The target was a contact-dependent growth inhibition system immunity protein from Nocardioides.

Target sequence: MEAELLRQLMAAYFHEDFQDVYGGVWETIDAFVADDPAESVLLPDEIAAVLAEFPTEEATAGYVISLGCCYQPQPNDGGYRGWLAEIARRVSSAVGGARPV

Starting nanobody binder, numbered sequentially along the chain: QVQLQESGGGLVQAGGSLRLSCAASGITFSTNAIAWYRQTPGKQRERIAIIFSSGKIKYVDSVKGRFTISRDDAKNTMYLQMNSLIPEDTAVYYCNLIIYTRYERLNFWGRGTQVTVSS

This is the structural model for those sequences.
């Protein structure tokens, strides 16, 4: 499994201070996208592959934690799988706008 | 090249005050997170105060209310004002600069300055 962008997001952004550095979960996603929008276009595809490879919440959580993620999504908010899906949706919206030629 | 240089350490009596300074060259404090750590022999280095790039400030409970971290962006210098010192504050104090990149968290450290609080 090669999920390099997801690894960067979890290891380099969702560290123990992420709320103090970025402001919160979604502000952290916004910072990740803003730092390299062109590369971030690929993140939704990586997430889709991860969700397919790890079809249960427990397997997904184990994988994401292994990448260095310090944020723990709550079960009431959809857990790790729900969180990853929402990341993919938000990133697709942020980078999928109109592109003039 | 990034360089951090601490000053202001020394011997002080319990109840006294001390002000540490950390001057930076090769990088600015205003766009990065900056912190003070301390270390006693045989223990891991402990972060005691931080100013995040957002401007948010945090302290560990053991120094809250007694220590104040601040920065002077015009002088590219960070400070730690230490009041009501107790012997348990005896340690080497380190200046730390943290850069958050897309790939990693970069840490730069000063050489440390000894603070000794006598009873």

All structures and binding changes described here were predicted by computer, and none was measured.

## Mutant 1: S54N/N107R

With S54N in CDR2 and N107R in CDR3, predicted binding was unchanged relative to the running best, then the starting design. Ser54 had only grazed target Asp20, whereas Asn54 hydrogen-bonded to the backbone of target Asp20 and Val21. Arg107 formed a salt bridge with target Glu16, where Asn107 had made no lasting contact. However, binder Arg105 lost its own bridge to Glu16, and other CDR3 contacts shifted, so gains and losses may have cancelled. Neither mutation was kept.

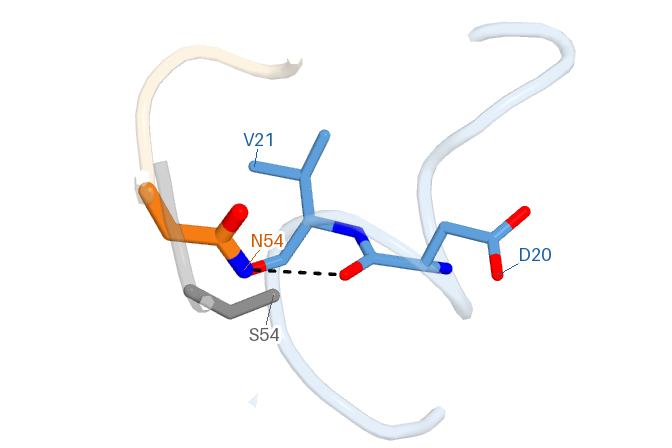
S54N beside target Asp20 and Val21, with the old side chain in gray, the new one in orange and target residues in blue. These views use one predicted model apiece and draw its polar contacts as dashes; the text goes by what most predictions agree on, which may be fewer bonds.

## Mutant 2: Y100W

Carrying Y100W in CDR3, the binder was predicted to bind as before. Tyr100 had rested against target His15 and Val21, and the larger tryptophan kept both contacts while also reaching Asp17. The site appeared to accept either aromatic ring, and tyrosine was retained.

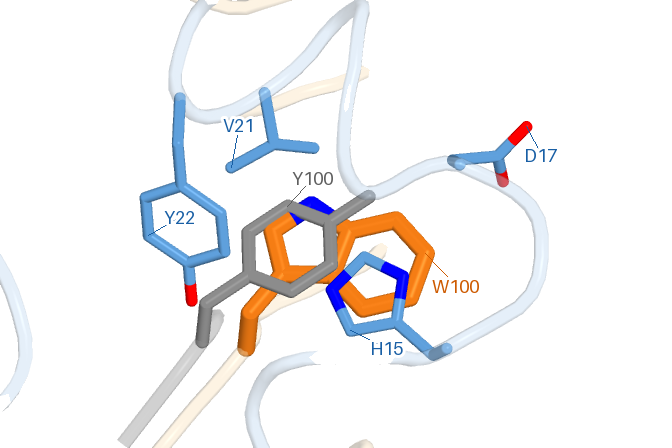
Y100W with target His15, Asp17, Val21 and Tyr22.

## Mutant 3: Y100W/Y103E

Y100W/Y103E, both in CDR3, made the binder stick far less tightly in the prediction. No reliable complex emerged, so the new contacts could not be read. Since Y100W alone had been tolerated, suspicion fell on Y103E, by itself or in combination. It replaced a ring lying against target Gln8 with a negative charge, which may have been repelled by target Asp36 and Glu39, the acidic partners of neighbouring binder Arg102. The pair was discarded.

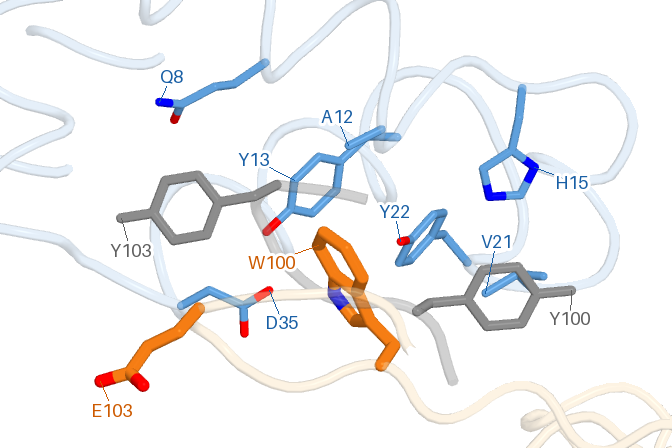
Y100W/Y103E laid onto the earlier pose, with target residues including Gln8, His15, Val21 and Asp35.

## Mutant 4: Y103F

The Y103F binder was expected to bind about as avidly as the running best. Phenylalanine met target Gln8 just as tyrosine had, suggesting that the hydroxyl group contributed little. The mutation was not adopted.

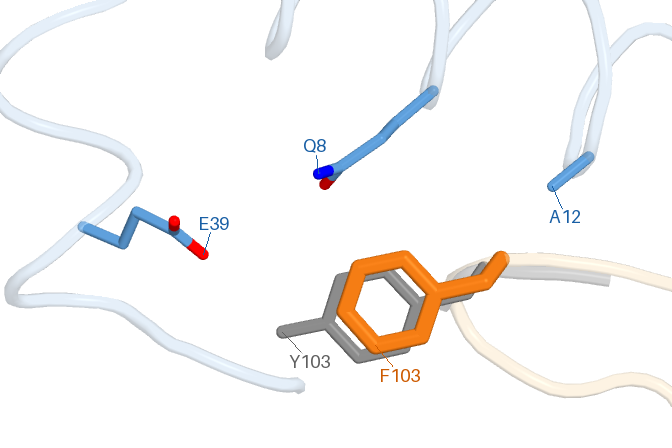
Y103F with target Gln8, Ala12 and Glu39.

## Mutant 5: R102N/R105K

The CDR3 variant R102N/R105K performed on par with the running best in predicted binding. Arg102 had formed a salt bridge with target Glu39, hydrogen-bonded to Gln8, Ser40 and the Phe32 backbone, and touched Tyr13, Phe32 and Asp36. Asn102 held only a backbone hydrogen bond to Gln8 and the Tyr13 contact. Lys105, still positive, preserved the arginine's contact with target His15 and its bridges to Glu16 and Asp17. The contacts did not explain why shedding so much at position 102 cost so little. Both arginines stayed.

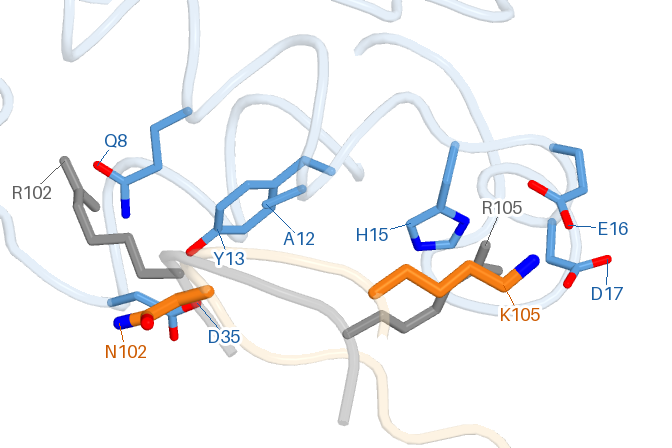
R102N/R105K with target residues including Gln8, Tyr13, His15, Glu16 and Asp17.

## Mutant 6: Y103W

For Y103W, the computed binding was essentially unchanged. Tryptophan took over the tyrosine's contact with target Gln8, while binder Arg102 lost its hydrogen bond to that residue. A larger ring found no additional partner, and the starting design remained the running best.

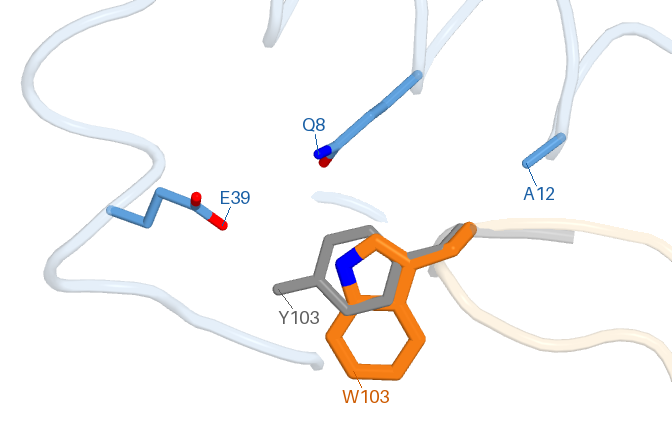
Y103W with target Gln8, Ala12 and Glu39.

## Mutant 7: K56S

With K56S in CDR2, the binder was predicted to bind the target more readily. Lys56 had formed a salt bridge with target Asp20, and serine replaced it with a hydrogen bond while staying in close contact. Binder Lys58, which already paired with Asp20, gained a second bridge to target Asp17. Two lysines around one aspartate may have been redundant, with a short polar side chain leaving Lys58 better placed. This mutant became the running best.

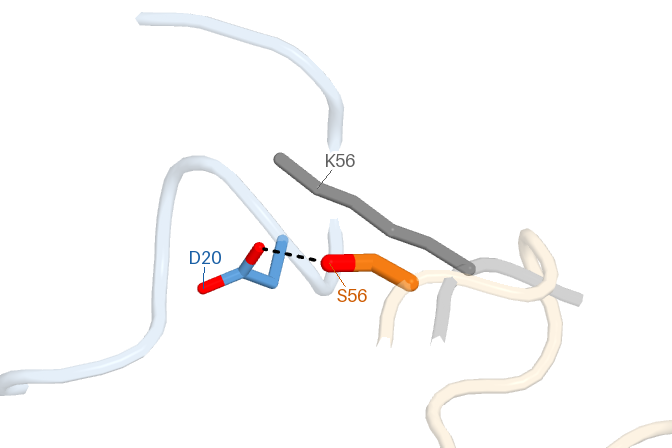
K56S with target Asp20.

## Mutant 8: F52K

F52K in CDR2 left the binder sticking far less tightly, according to the prediction. Phe52 had lain across target Asp17, Asp20 and Val21, and with lysine no dependable bound structure was found. Although a positive charge might seem suited to two aspartates, binder Arg47 and Lys58 already paired with them. The broad, nonpolar ring probably provided packing that a flexible, charged chain could not. Phe52 was retained.

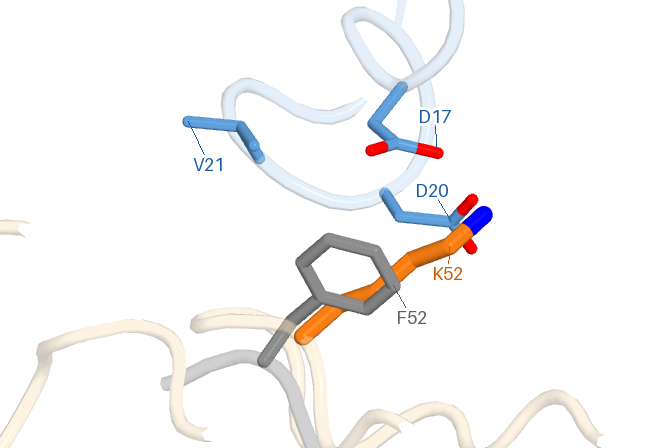
F52K laid onto the earlier pose, with target Asp17, Asp20 and Val21.

## Mutant 9: I34V/E104D

The binder with I34V in CDR1 and E104D in CDR3 was expected to bind as avidly as the running best. Neither isoleucine nor valine at position 34 made lasting contact with the target, and both acids at position 104 only brushed target Ala12. Shortening two side chains so little involved in this interface had no evident effect, and the running best stood.

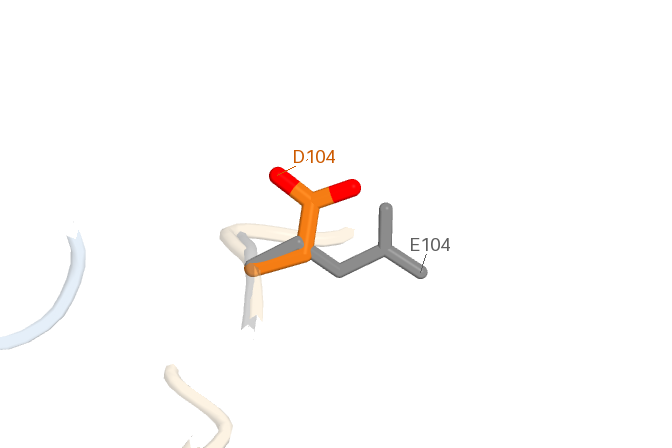
E104D, with no target residue close enough to be drawn.

## Mutant 10: S54N

The S54N variant, now on the K56S background, matched the running best in modelled binding. Here Ser54 already hydrogen-bonded to the backbone of target Asp20, and asparagine simply reproduced that bond. Serine was kept.

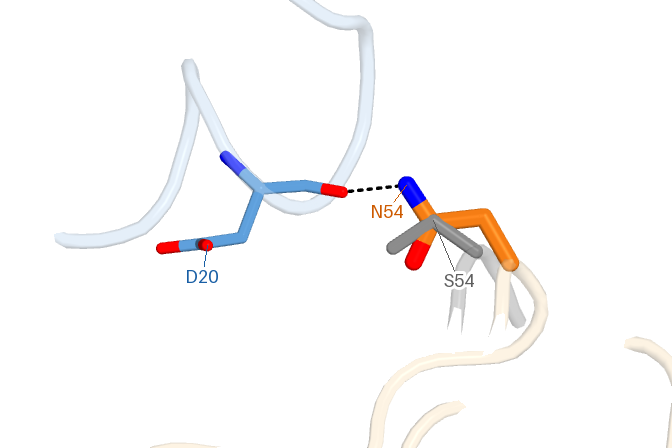
S54N with target Asp20.

## Mutant 11: E104D

E104D alone left predicted binding unchanged. Aspartate, like glutamate, kept a negative charge at the fringe of the interface and made only glancing contact with target Ala12. It was not carried forward from this mutant.

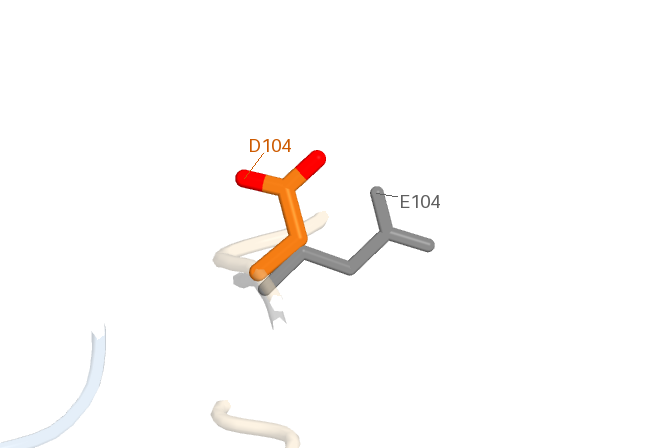
E104D, shown without target residues because none lay near enough.

## Mutant 12: F29L

Bearing F29L in CDR1, the binder was computed to bind as before. Neither the aromatic nor the aliphatic side chain engaged the target steadily, consistent with this loop lying outside the binding surface. Phe29 stayed.

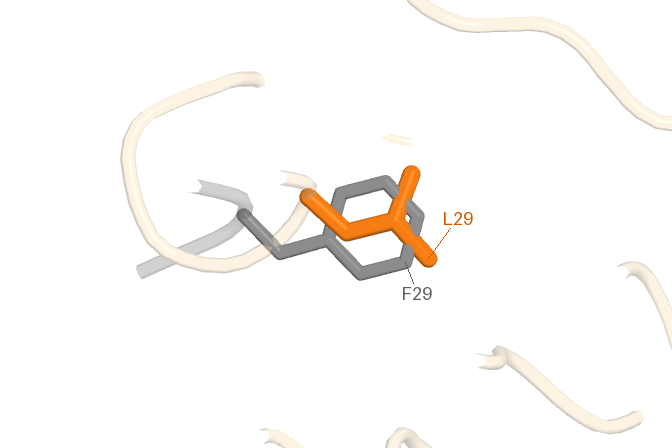
F29L, with no target residue within drawing range.

## Mutant 13: F52L/Y103M

Together, F52L in CDR2 and Y103M in CDR3 were predicted to make the binder stick far less tightly. No credible complex was obtained. The mutations removed the ring covering target Asp17, Asp20 and Val21 and the ring next to target Gln8. Given the F52K result, leucine may have been an inadequate substitute for the flat phenylalanine, but neither mutation was tested alone, so the cause remained open. Both were dropped.

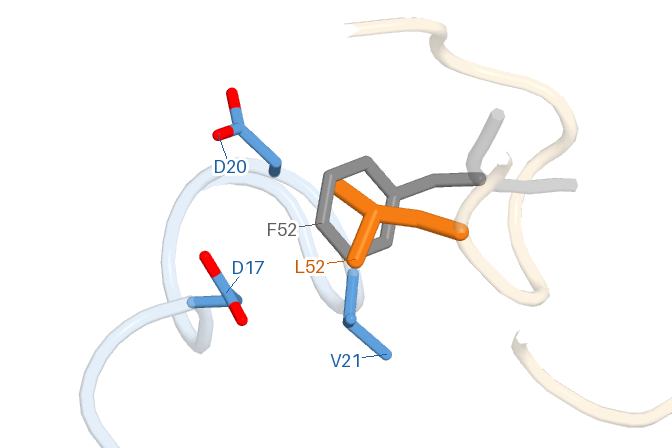
F52L with target Asp17, Asp20 and Val21.

## Mutant 14: Y103P

The Y103P binder was expected to bind far more avidly than the running best. Proline kept the tyrosine's contact with target Gln8, and the changes appeared around it. Binder Arg102 gained a backbone hydrogen bond to target Tyr13 and a contact with Asp35, while framework Arg47 acquired a salt bridge to target Glu16 and binder Arg105 lost one. Because proline restricts the backbone, it may have held CDR3 in a shape that fitted the target's helices, which exchanging aromatic rings would not do. This mutant, carrying K56S/Y103P, became the running best.

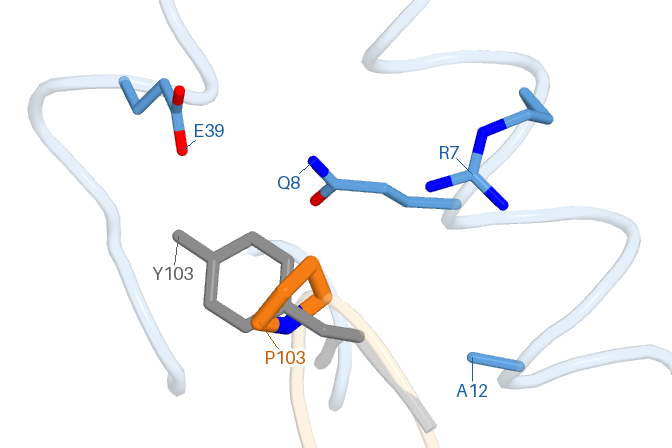
Y103P with target Arg7, Gln8, Ala12 and Glu39.

## Mutant 15: I34V/E104D

On the new background, the I34V/E104D variant performed better than the running best in predicted binding. Position 34 still had no steady target contact. In the proline-containing loop, Glu104 already formed a salt bridge with target Arg7, and Asp104 preserved it, while binder Arg47 lost its bridge to target Glu16. The shorter acid may have suited the reshaped loop, or valine may have altered the binder's internal packing, but the contacts did not account for the gain and neither mutation could be credited alone. The pair, neutral in mutant 9, was carried forward.

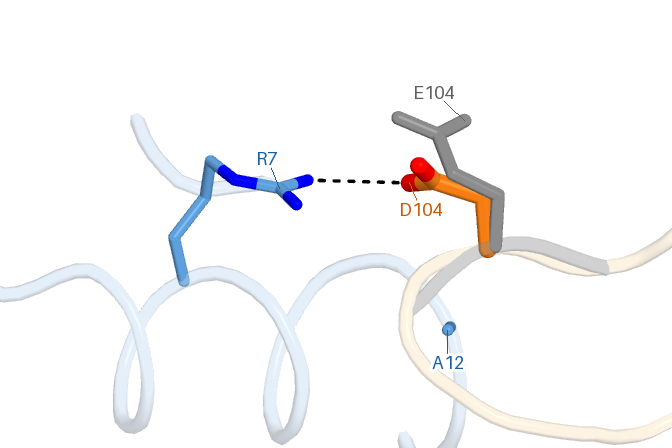
E104D with target Arg7 and Ala12.

## Mutant 16: S56V/R102P

With S56V in CDR2 and R102P in CDR3, predicted binding was greatly weakened, and no trustworthy bound arrangement remained. Valine lacked the hydroxyl with which Ser56 had hydrogen-bonded to target Asp20. Proline removed the arginine side chain that had reached target Gln8, Phe32, Asp35, Asp36, Glu39 and Ser40, and it placed a second rigid residue beside Pro103. Since asparagine had been tolerated at position 102 earlier, backbone distortion may have mattered more than the lost charge, although S56V could also have been responsible. Neither was kept.

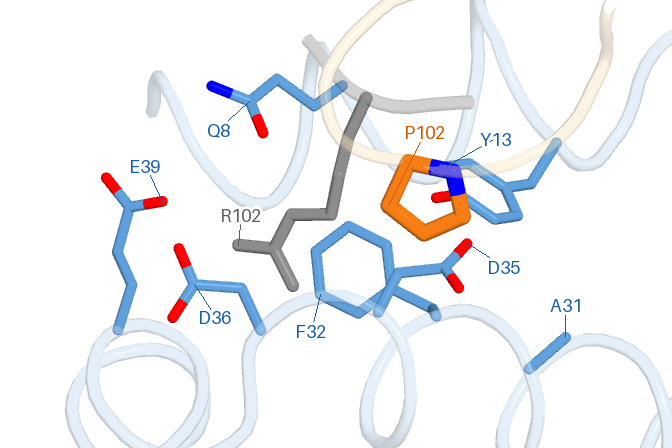
R102P laid onto the earlier pose, with target residues including Gln8, Tyr13, Phe32, Asp35, Asp36 and Glu39.

## Final design and target preferences

The overall best was mutant 15, which carried I34V/K56S/Y103P/E104D and was predicted to bind far better than the starting design, with a confidently modelled interface.

Final sequence: QVQLQESGGGLVQAGGSLRLSCAASGITFSTNAVAWYRQTPGKQRERIAIIFSSGSIKYVDSVKGRFTISRDDAKNTMYLQMNSLIPEDTAVYYCNLIIYTRPDRLNFWGRGTQVTVSS

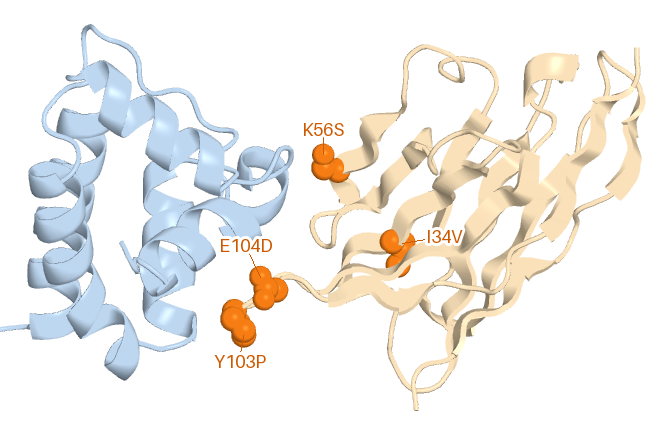
The final complex, with the target in pale blue, the binder in pale orange and side chains that differ from the start as orange spheres.

At the target patch formed by Asp17, Asp20 and Val21, the predictions favored phenylalanine at binder position 52, flanked by Arg47 and Lys58 as salt-bridge partners. A small hydrogen-bonding serine was preferred to lysine at position 56. Either tyrosine or tryptophan at position 100 covered target His15 and Val21.

Along the target's helices, the predictions favored proline at binder position 103 against Gln8, the largest single gain. Beside it, Asp104, adopted together with Val34, paired with target Arg7, and Arg105 lay against target Ala12 and His15. Arg102 made the widest set of contacts, spanning target Gln8 and Tyr13 to Glu39 and Ser40, although the tolerated R102N/R105K pair suggested it was not indispensable in the starting loop.

The predictions argued against lysine at position 52, probably against an acid at 103, and against the combinations F52L/Y103M and S56V/R102P. Larger rings and extra polar contacts brought no predicted benefit in themselves. Loop shape appeared to matter more, and a pair of mutations that was neutral in one background helped in another.